The target is a lysozyme inhibitor LprI-like N-terminal domain-containing protein from Sphingobium.

Target sequence: MPVSAYAASCDAPRNGFDNVYCFAKVYMDLDRQLNENYVALMKLLNPAQKQVLRDGQRGWIAARDKQCYRSEGNSNAVNIDCALSTTRGRIQFLSDRLAECRGTGCNLSKLGRVGDS

Starting binder sequence: NIFNNPNEMPLEMLSLFRELDDIERRFKKTGDIKEAKRQAKKVIKKLIKVAKEAGFKVEDVEEFFEKEVYDELDKR

Modelled complex:
């Protein structure tokens, strides 16, 4: 399967199935970026600070799921645009915290935030 | 714009798309195309079933996988 070629064609999907496949590919790439930022930030923190970030991240996940996921009968669904938007915001939040830790010093007052930017 | 609210996806479909993505990434690292093809065929069979149950047009789903997967699998 020539996976990179299909991802490059997401600006012209032929139908609804192509569209949701394209969305899923973008979302999974963002999910990996989120994990990378989280892991990198975790490496800069002491155990107490790690727990603060972990709790904040768990809270963010719960908030995203509440905002973007819904139940319909026996099926659960995700609004992919919602998941993309909230995940992009969290990637930036973690990137900002990482840059602070590497630069002028960690902004510990923000470390445990759950809020979606 | 490609994306449209309220385009929604069953979580089961997202999970299966994630399995396909994992297979692709392992293939890029290992080069093991026989294993990648074997695993992808299993996931795609499930994905076609789930997508049909979710109301996607059968021809759109089968055409996507026939063109992007099965035609590529027939190349040597």
């Amino acid at each position: 399967m020539p996976v990179s070629a299909y991802a490059a064609s997401c600006d012209a999907p032929r139908n609804g199935f192509d569209n949701v496949y394209c969305f899923a590919k973008v979302y999974m790439d963002l999910d990996r970026q989120l994990n990378e930022n989280y892991v990198a930030l975790m490496k800069l923190l002491n155990p107490a600070q790690k727990q603060v970030l972990r709790d904040g991240q768990r809270g963010w996940i719960a908030a995203r799921d509440k905002q973007c996921y819904r139940s319909e009968g026996n099926s659960n669904a995700v609004n992919i645009d919602c998941a993309l938007s909230t995940t992009r915001g969290r990637i930036q939040f973690l990137s900002d915290r990482l840059a602070e830790c590497r630069g002028t010093g960690c902004n510990l007052s923000k470390l445990g935030r759950v809020g979606d930017s | 714009n490609i994306f449209n609210n309220p385009n929604e996806m069953p979580l089961e479909m997202l999970s299966l798309f994630r399995e396909l993505d994992d297979i692709e990434r392992r293939f890029k690292k290992t080069g093991d195309i026989k294993e990648a093809k074997r695993q992808a065929k299993k996931v795609i069979k499930k994905l076609i079933k789930v997508a049909k149950e979710a109301g996607f047009k059968v021809e759109d789903v089968e055409e996507f996988f026939e063109k992007e997967v099965y035609d590529e699998l027939d190349k040597r």

Every structure and effect described here comes from computational prediction, not measurement.

## Variant 1

Q: What happens to affinity when the binder takes two swaps, glutamate 8 to phenylalanine and valine 69 to isoleucine?

A: Predicted affinity holds steady, so the starting binder remains the template, the best design so far. Phe8 gives up a salt bridge to target Arg70 but packs against Arg70, Ala77, Val78 and Asn79, which may compensate. Binder Ile69 makes no lasting contact.

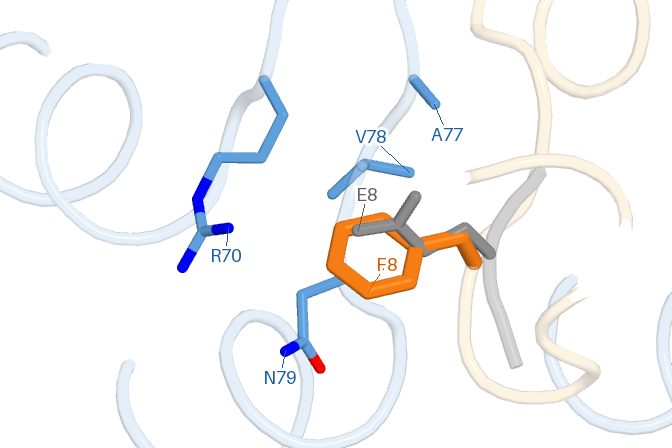
Glutamate 8 to phenylalanine (old side chain gray, new orange) beside target Arg70, Ala77, Val78 and Asn79 (blue). These views use one predicted model apiece and draw its polar contacts as dashes; only those that persist from model to model count as bonds in the text.

## Variant 2

Q: Which binds more strongly, the template or a variant with proline 10 to glutamine and aspartate 21 to tyrosine?

A: The template, by a wide predicted margin. Binder Asp21 forms salt bridges with target Lys25 and Arg32, which tyrosine cannot. The variant has no reliable pose, however, and either swap could be responsible.

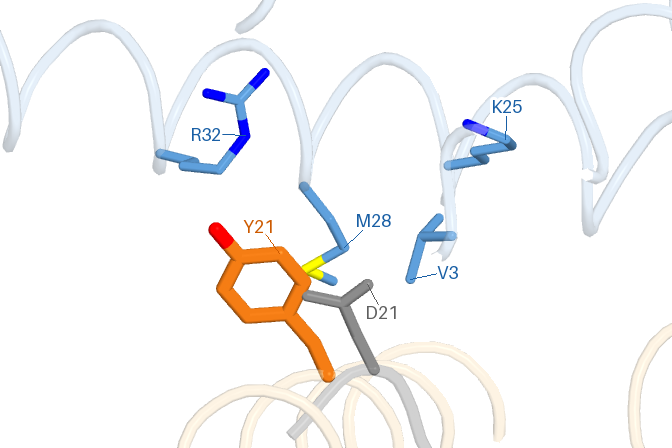
Aspartate 21 to tyrosine, with target Lys25, Met28 and Arg32.

## Variant 3

Q: Should I worry that phenylalanine 3 to tyrosine and leucine 11 to methionine might wreck binding?

A: No, predicted binding is about the same. Binder Met11, similarly hydrophobic, keeps leucine's packing on target Tyr69, Asn76, Ala77 and Val78 and its backbone hydrogen bond to Asn76. Binder position 3 stays largely clear of the target.

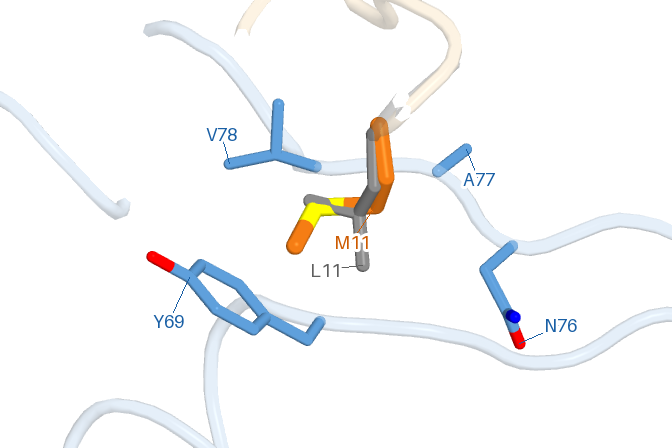
Leucine 11 to methionine, with target Tyr69, Asn76, Ala77 and Val78.

## Variant 4

Q: Phenylalanine 56 to tyrosine, with leucine 73 to isoleucine, would impair recognition of the target. True?

A: Not true; modelled recognition stays steady. Either ring at binder loop position 56 rests on target Gly16, Phe17 and Val20, and binder position 73 lies off the interface.

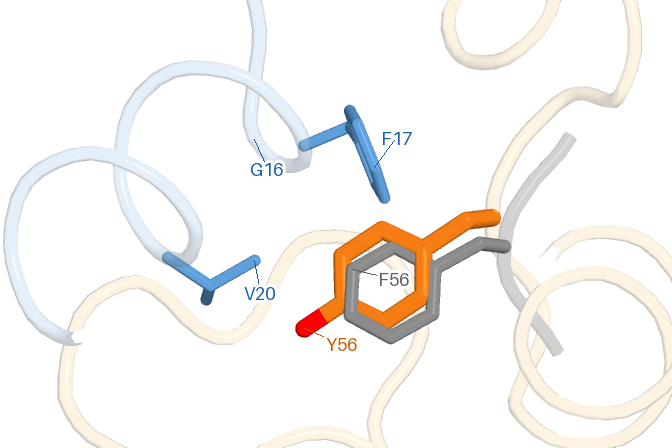
Phenylalanine 56 to tyrosine, with target Gly16, Phe17 and Val20.

## Variant 5

Q: Do asparagine 5 to aspartate and valine 69 to isoleucine sacrifice binding strength?

A: No, predicted strength is preserved. Binder position 5 loses a faint contact with target Asn79, while Ile69 reaches target Tyr6. Both positions seem peripheral.

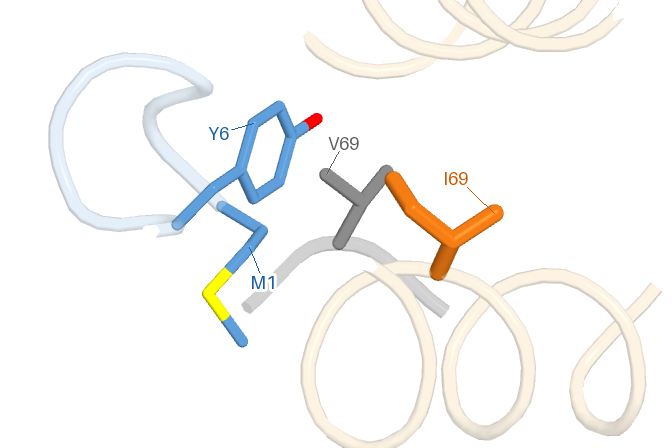
Valine 69 to isoleucine, with target Met1 and Tyr6.

## Variant 6

Q: What does glutamate 63 to glutamine do to affinity?

A: Computed affinity holds steady. Charged or neutral, this residue in the binder's third helix only grazes target Arg14, so there is probably little to lose.

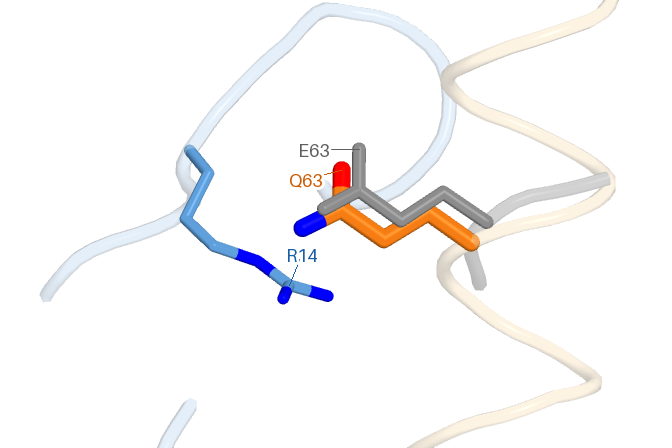
Glutamate 63 to glutamine, with target Arg14.

## Variant 7

Q: How does leucine 11 to tyrosine, with methionine 13 to valine, rank against the template?

A: The template is predicted to bind more strongly. Binder Tyr11 keeps its backbone hydrogen bond but loses target Ala77 and Val78, and the shorter Val13 no longer reaches target Phe17. Either loss of packing could account for the drop.

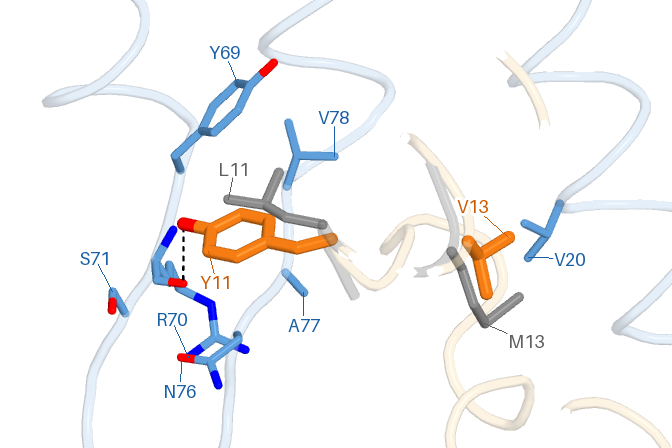
Leucine 11 to tyrosine and methionine 13 to valine, with target Val20, Tyr69, Asn76, Ala77 and Val78.

## Variant 8

Q: I'm worried that methionine 9 to isoleucine might wreck binding. Should I be?

A: No, it is predicted to enhance binding, and this variant becomes the template. Binder Ile9 loses target Ala24 but retains Val20, Ile80 and the backbone hydrogen bond to Val78, while binder Leu14 gains packing on Val78. Branched isoleucine favors strands and may steady this short one.

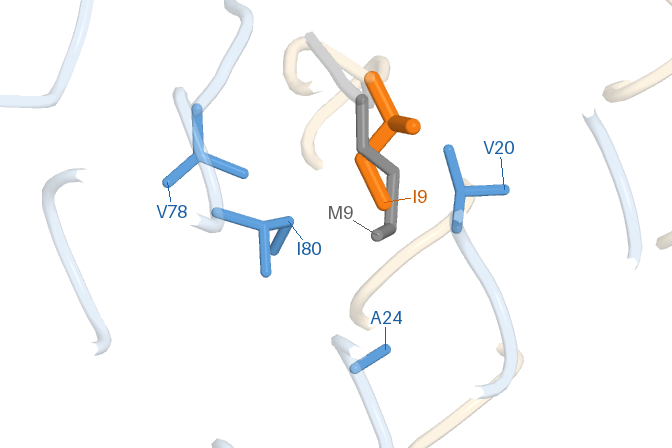
Methionine 9 to isoleucine, with target Val20, Ala24, Val78 and Ile80.

## Variant 9

Q: Arginine 18 to threonine, with aspartate 21 to glutamate, would impair recognition. True?

A: True, modelled recognition is impaired. Both positions still touch target Met28, but salt bridges to target Asp31, Lys25 and Arg32 disappear. Binder Glu21 keeps the negative charge, so reach and geometry may matter too, though the two swaps cannot be separated.

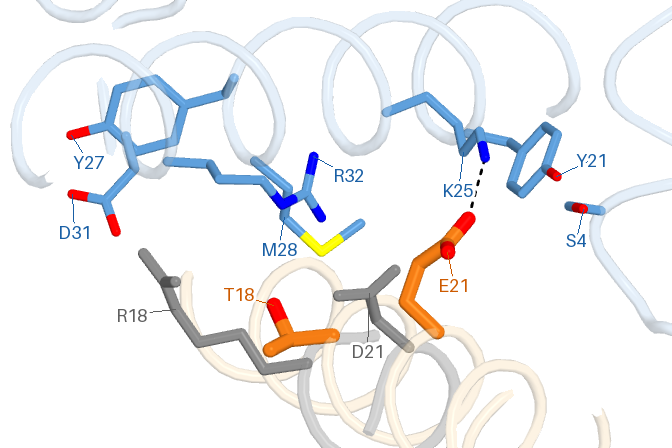
Arginine 18 to threonine and aspartate 21 to glutamate, with target Lys25, Met28, Asp31 and Arg32.

## Variant 10

Q: Does arginine 18 to glutamate sacrifice binding strength?

A: Yes, predicted strength falls. Binder Glu18 still packs on target Met28 but cannot pair with Asp31. Threonine also lacked that salt bridge, which suggests the positive charge is useful here.

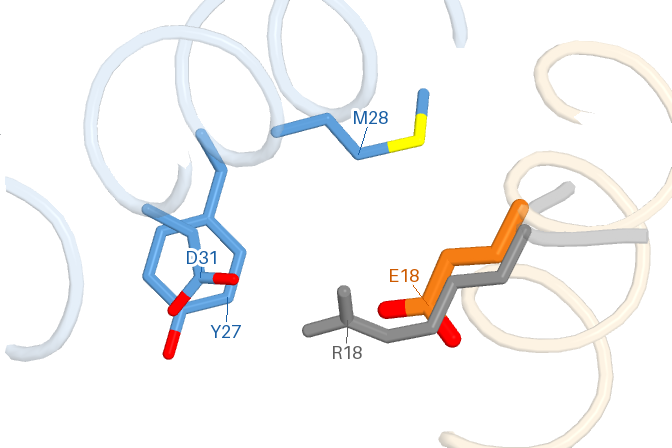
Arginine 18 to glutamate, with target Tyr27, Met28 and Asp31.

## Variant 11

Q: What happens to affinity with glutamate 8 to arginine and phenylalanine 56 to tyrosine?

A: Predicted affinity falls. Binder Arg8 leaves target Arg70 and Asn79 to pair with Glu72, apparently a poor trade. Tyr56 keeps the ring's contacts and was tolerated earlier, making position 8 the likelier cause.

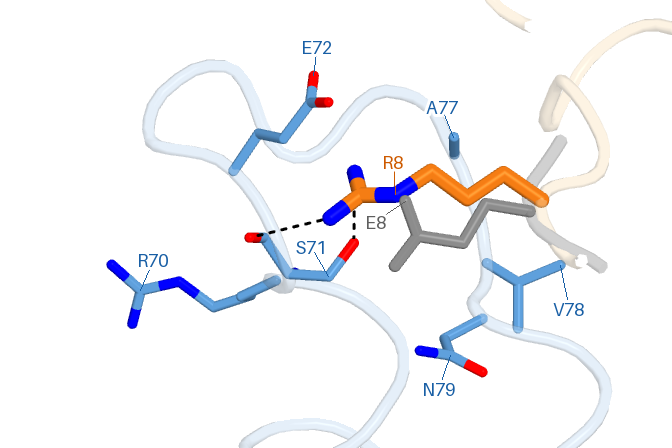
Glutamate 8 to arginine, with target Arg70, Glu72 and Asn79.

## Variant 12

Q: Which binds more strongly, the template or proline 10 to glutamine alone?

A: The template is predicted to be far stronger, and the variant cannot be placed reliably. This swap alone could therefore explain variant 2. Binder Pro10 only brushes target Asn76 and Ala77, so contacts do not explain the loss; its ring may shape the backbone between strand and helix.

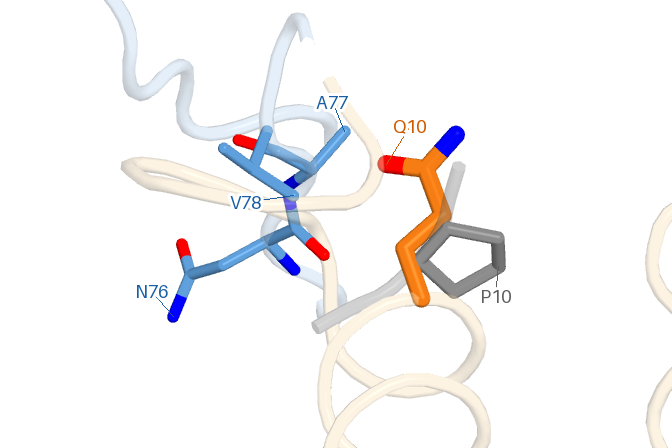
Proline 10 to glutamine, laid onto the template's pose, with target Asn76, Ala77 and Val78.

## Variant 13

Q: Should I worry about phenylalanine 17 to tyrosine in the binder?

A: Yes, binding is predicted to worsen sharply. The ring still packs on target Phe17, Tyr21 and Ala24, and adds Val20, so its contacts alone do not explain this. Plausibly, the hydroxyl is costly to bury in such a hydrophobic patch.

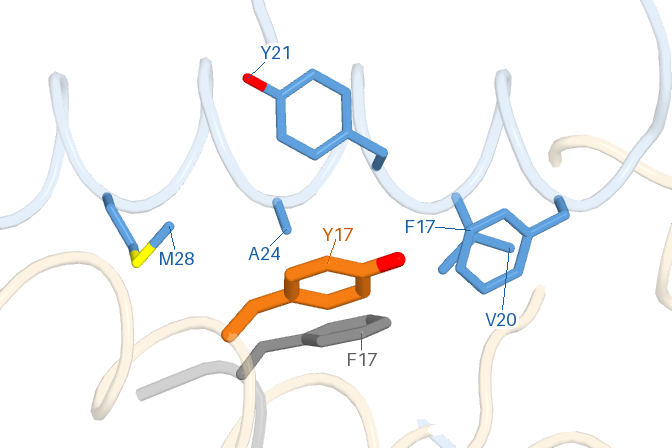
Binder phenylalanine 17 to tyrosine, with target Phe17, Val20, Tyr21, Ala24 and Met28.

## Variant 14

Q: Aspartate 21 to glutamine, with valine 61 to arginine, would impair recognition. True?

A: True, modelled recognition suffers greatly, and the binder shifts position. Gln21 loses the salt bridges to target Lys25 and Arg32. Arg61 pairs with target Asp18 but brings its charge near Arg14, and the two Phe17 rings lose contact. Either swap may contribute.

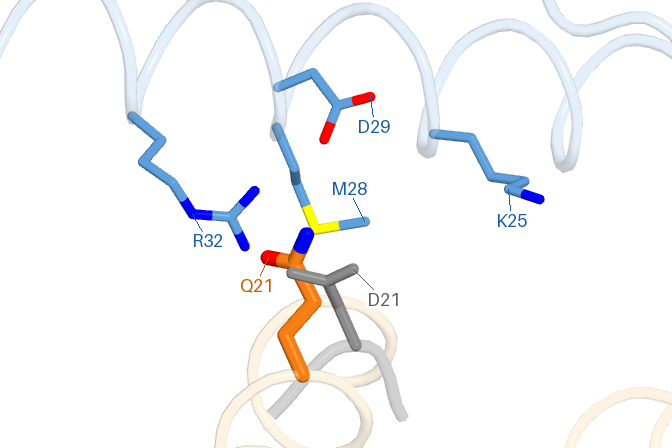
Aspartate 21 to glutamine, with target Lys25, Met28 and Arg32.

## Variant 15

Q: Do glutamate 8 to aspartate and proline 10 to lysine sacrifice binding strength?

A: Yes, computed strength drops. Binder Asp8 keeps the salt bridge to target Arg70 and trades packing on Asn79 for a hydrogen bond, while Lys10 makes only glancing contacts. Losing proline is a plausible cause, though not isolated here.

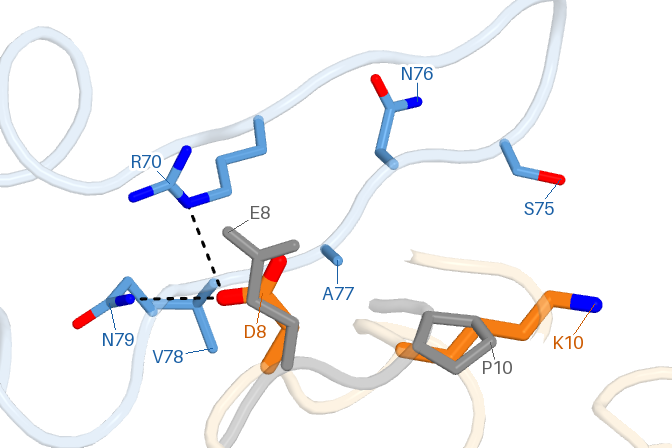
Glutamate 8 to aspartate and proline 10 to lysine, with target Arg70, Asn76, Ala77 and Asn79.

## Variant 16

Q: What does glutamate 8 to glutamine do to affinity?

A: Predicted affinity falls. Binder Gln8 loses both the salt bridge to target Arg70 and firm packing on Asn79. Unlike phenylalanine, it seems to offer nothing in return.

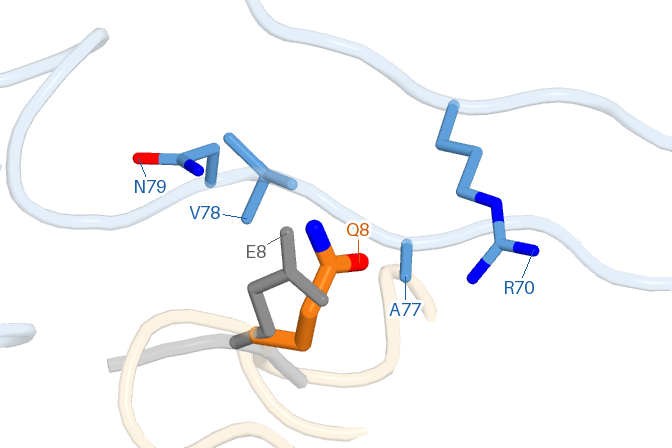
Glutamate 8 to glutamine, with target Arg70, Ala77, Val78 and Asn79.

## Variant 17

Q: How does phenylalanine 56 to tyrosine, with phenylalanine 64 to histidine, rank against the template?

A: The variant is predicted to be stronger and becomes the template. Binder His64 keeps the packing on target Phe17 and Tyr21 and adds a hydrogen bond to Asp18, while Tyr56 keeps its old contacts. That bond may explain the gain, but histidine is never tried alone. The improvement comes despite losing the salt bridges to target Lys25.

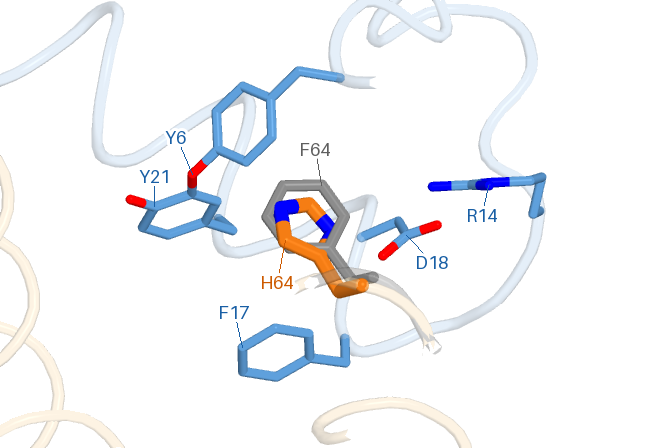
Phenylalanine 64 to histidine, with target Phe17, Asp18 and Tyr21.

## Variant 18

Q: Should I worry that glutamate 8 to isoleucine might wreck binding?

A: No, predicted binding barely changes, and the template stays. Binder Ile8 loses target Arg70 but still packs on Asn79. As with phenylalanine, hydrophobic packing may offset the missing salt bridge.

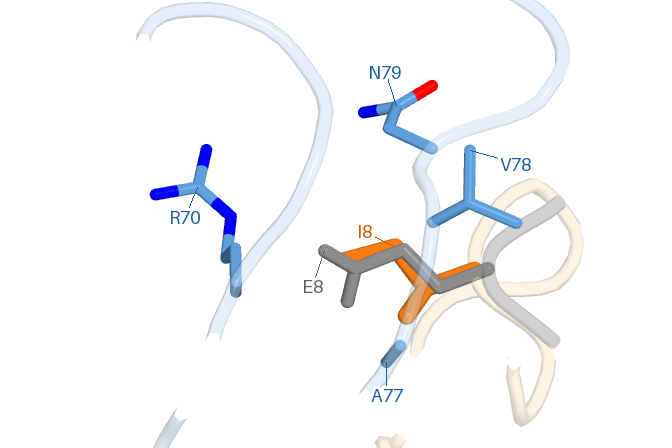
Glutamate 8 to isoleucine, with target Arg70, Ala77, Val78 and Asn79.

## Variant 19

Q: Leucine 11 to valine would impair recognition. True?

A: Not true; modelled recognition stays steady, and the template is kept. Binder Val11 retains target Tyr69, Asn76, Val78 and the backbone hydrogen bond, and also touches Ala77. A smaller hydrophobic side chain appears sufficient.

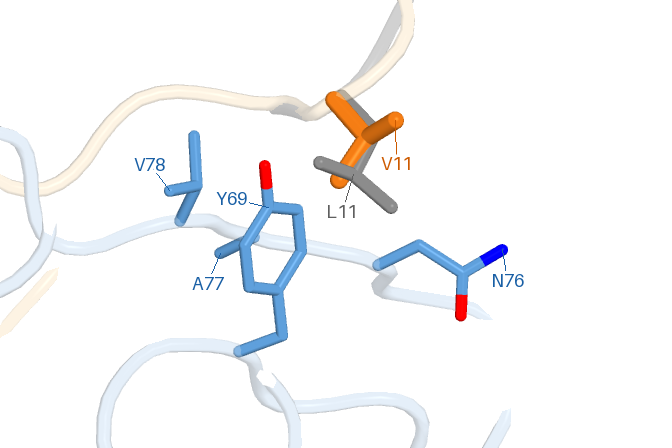
Leucine 11 to valine, with target Tyr69, Asn76, Ala77 and Val78.

## What the target wants

The best design is variant 17, which carries Ile9, Tyr56 and His64 and is predicted to bind more strongly than the starting binder.

Final sequence: NIFNNPNEIPLEMLSLFRELDDIERRFKKTGDIKEAKRQAKKVIKKLIKVAKEAGYKVEDVEEHFEKEVYDELDKR

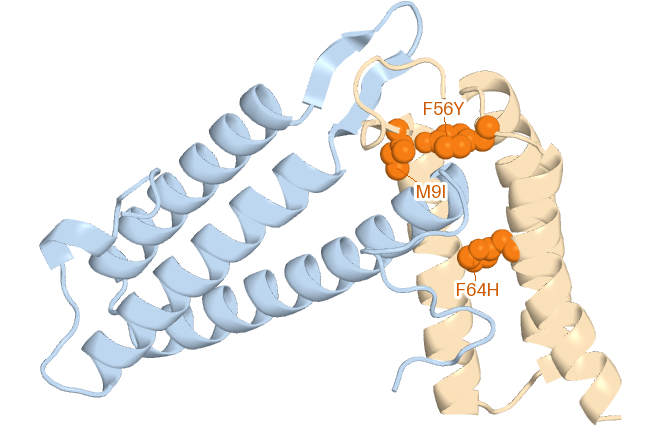
The final complex, with the target pale blue, the binder pale orange and the changed side chains as orange spheres.

The predictions favor hydrophobic cover for target Phe17, Val20, Tyr21 and Ala24. Binder Phe17 is central, supported by Met13, Val61, Phe65 and an aromatic ring at 56. At 64, histidine offers both packing and a hydrogen bond to target Asp18.

They also favor backbone pairing with the target's strand at Asn76 and Val78, using binder Ile9, Pro10 and a non-aromatic hydrophobic residue at 11. Binder position 8 accepts glutamate or a hydrophobic side chain. Among charges, they favor binder Arg18 opposite target Asp31 and, less certainly, Asp21 opposite Arg32.

The predictions argue against replacing binder Pro10, and against tyrosine at 17, glutamate at 18 and glutamine at 8. Arginine at 8 or 61, tyrosine at 11 and valine at 13 are also suspect, although each appears only alongside another swap.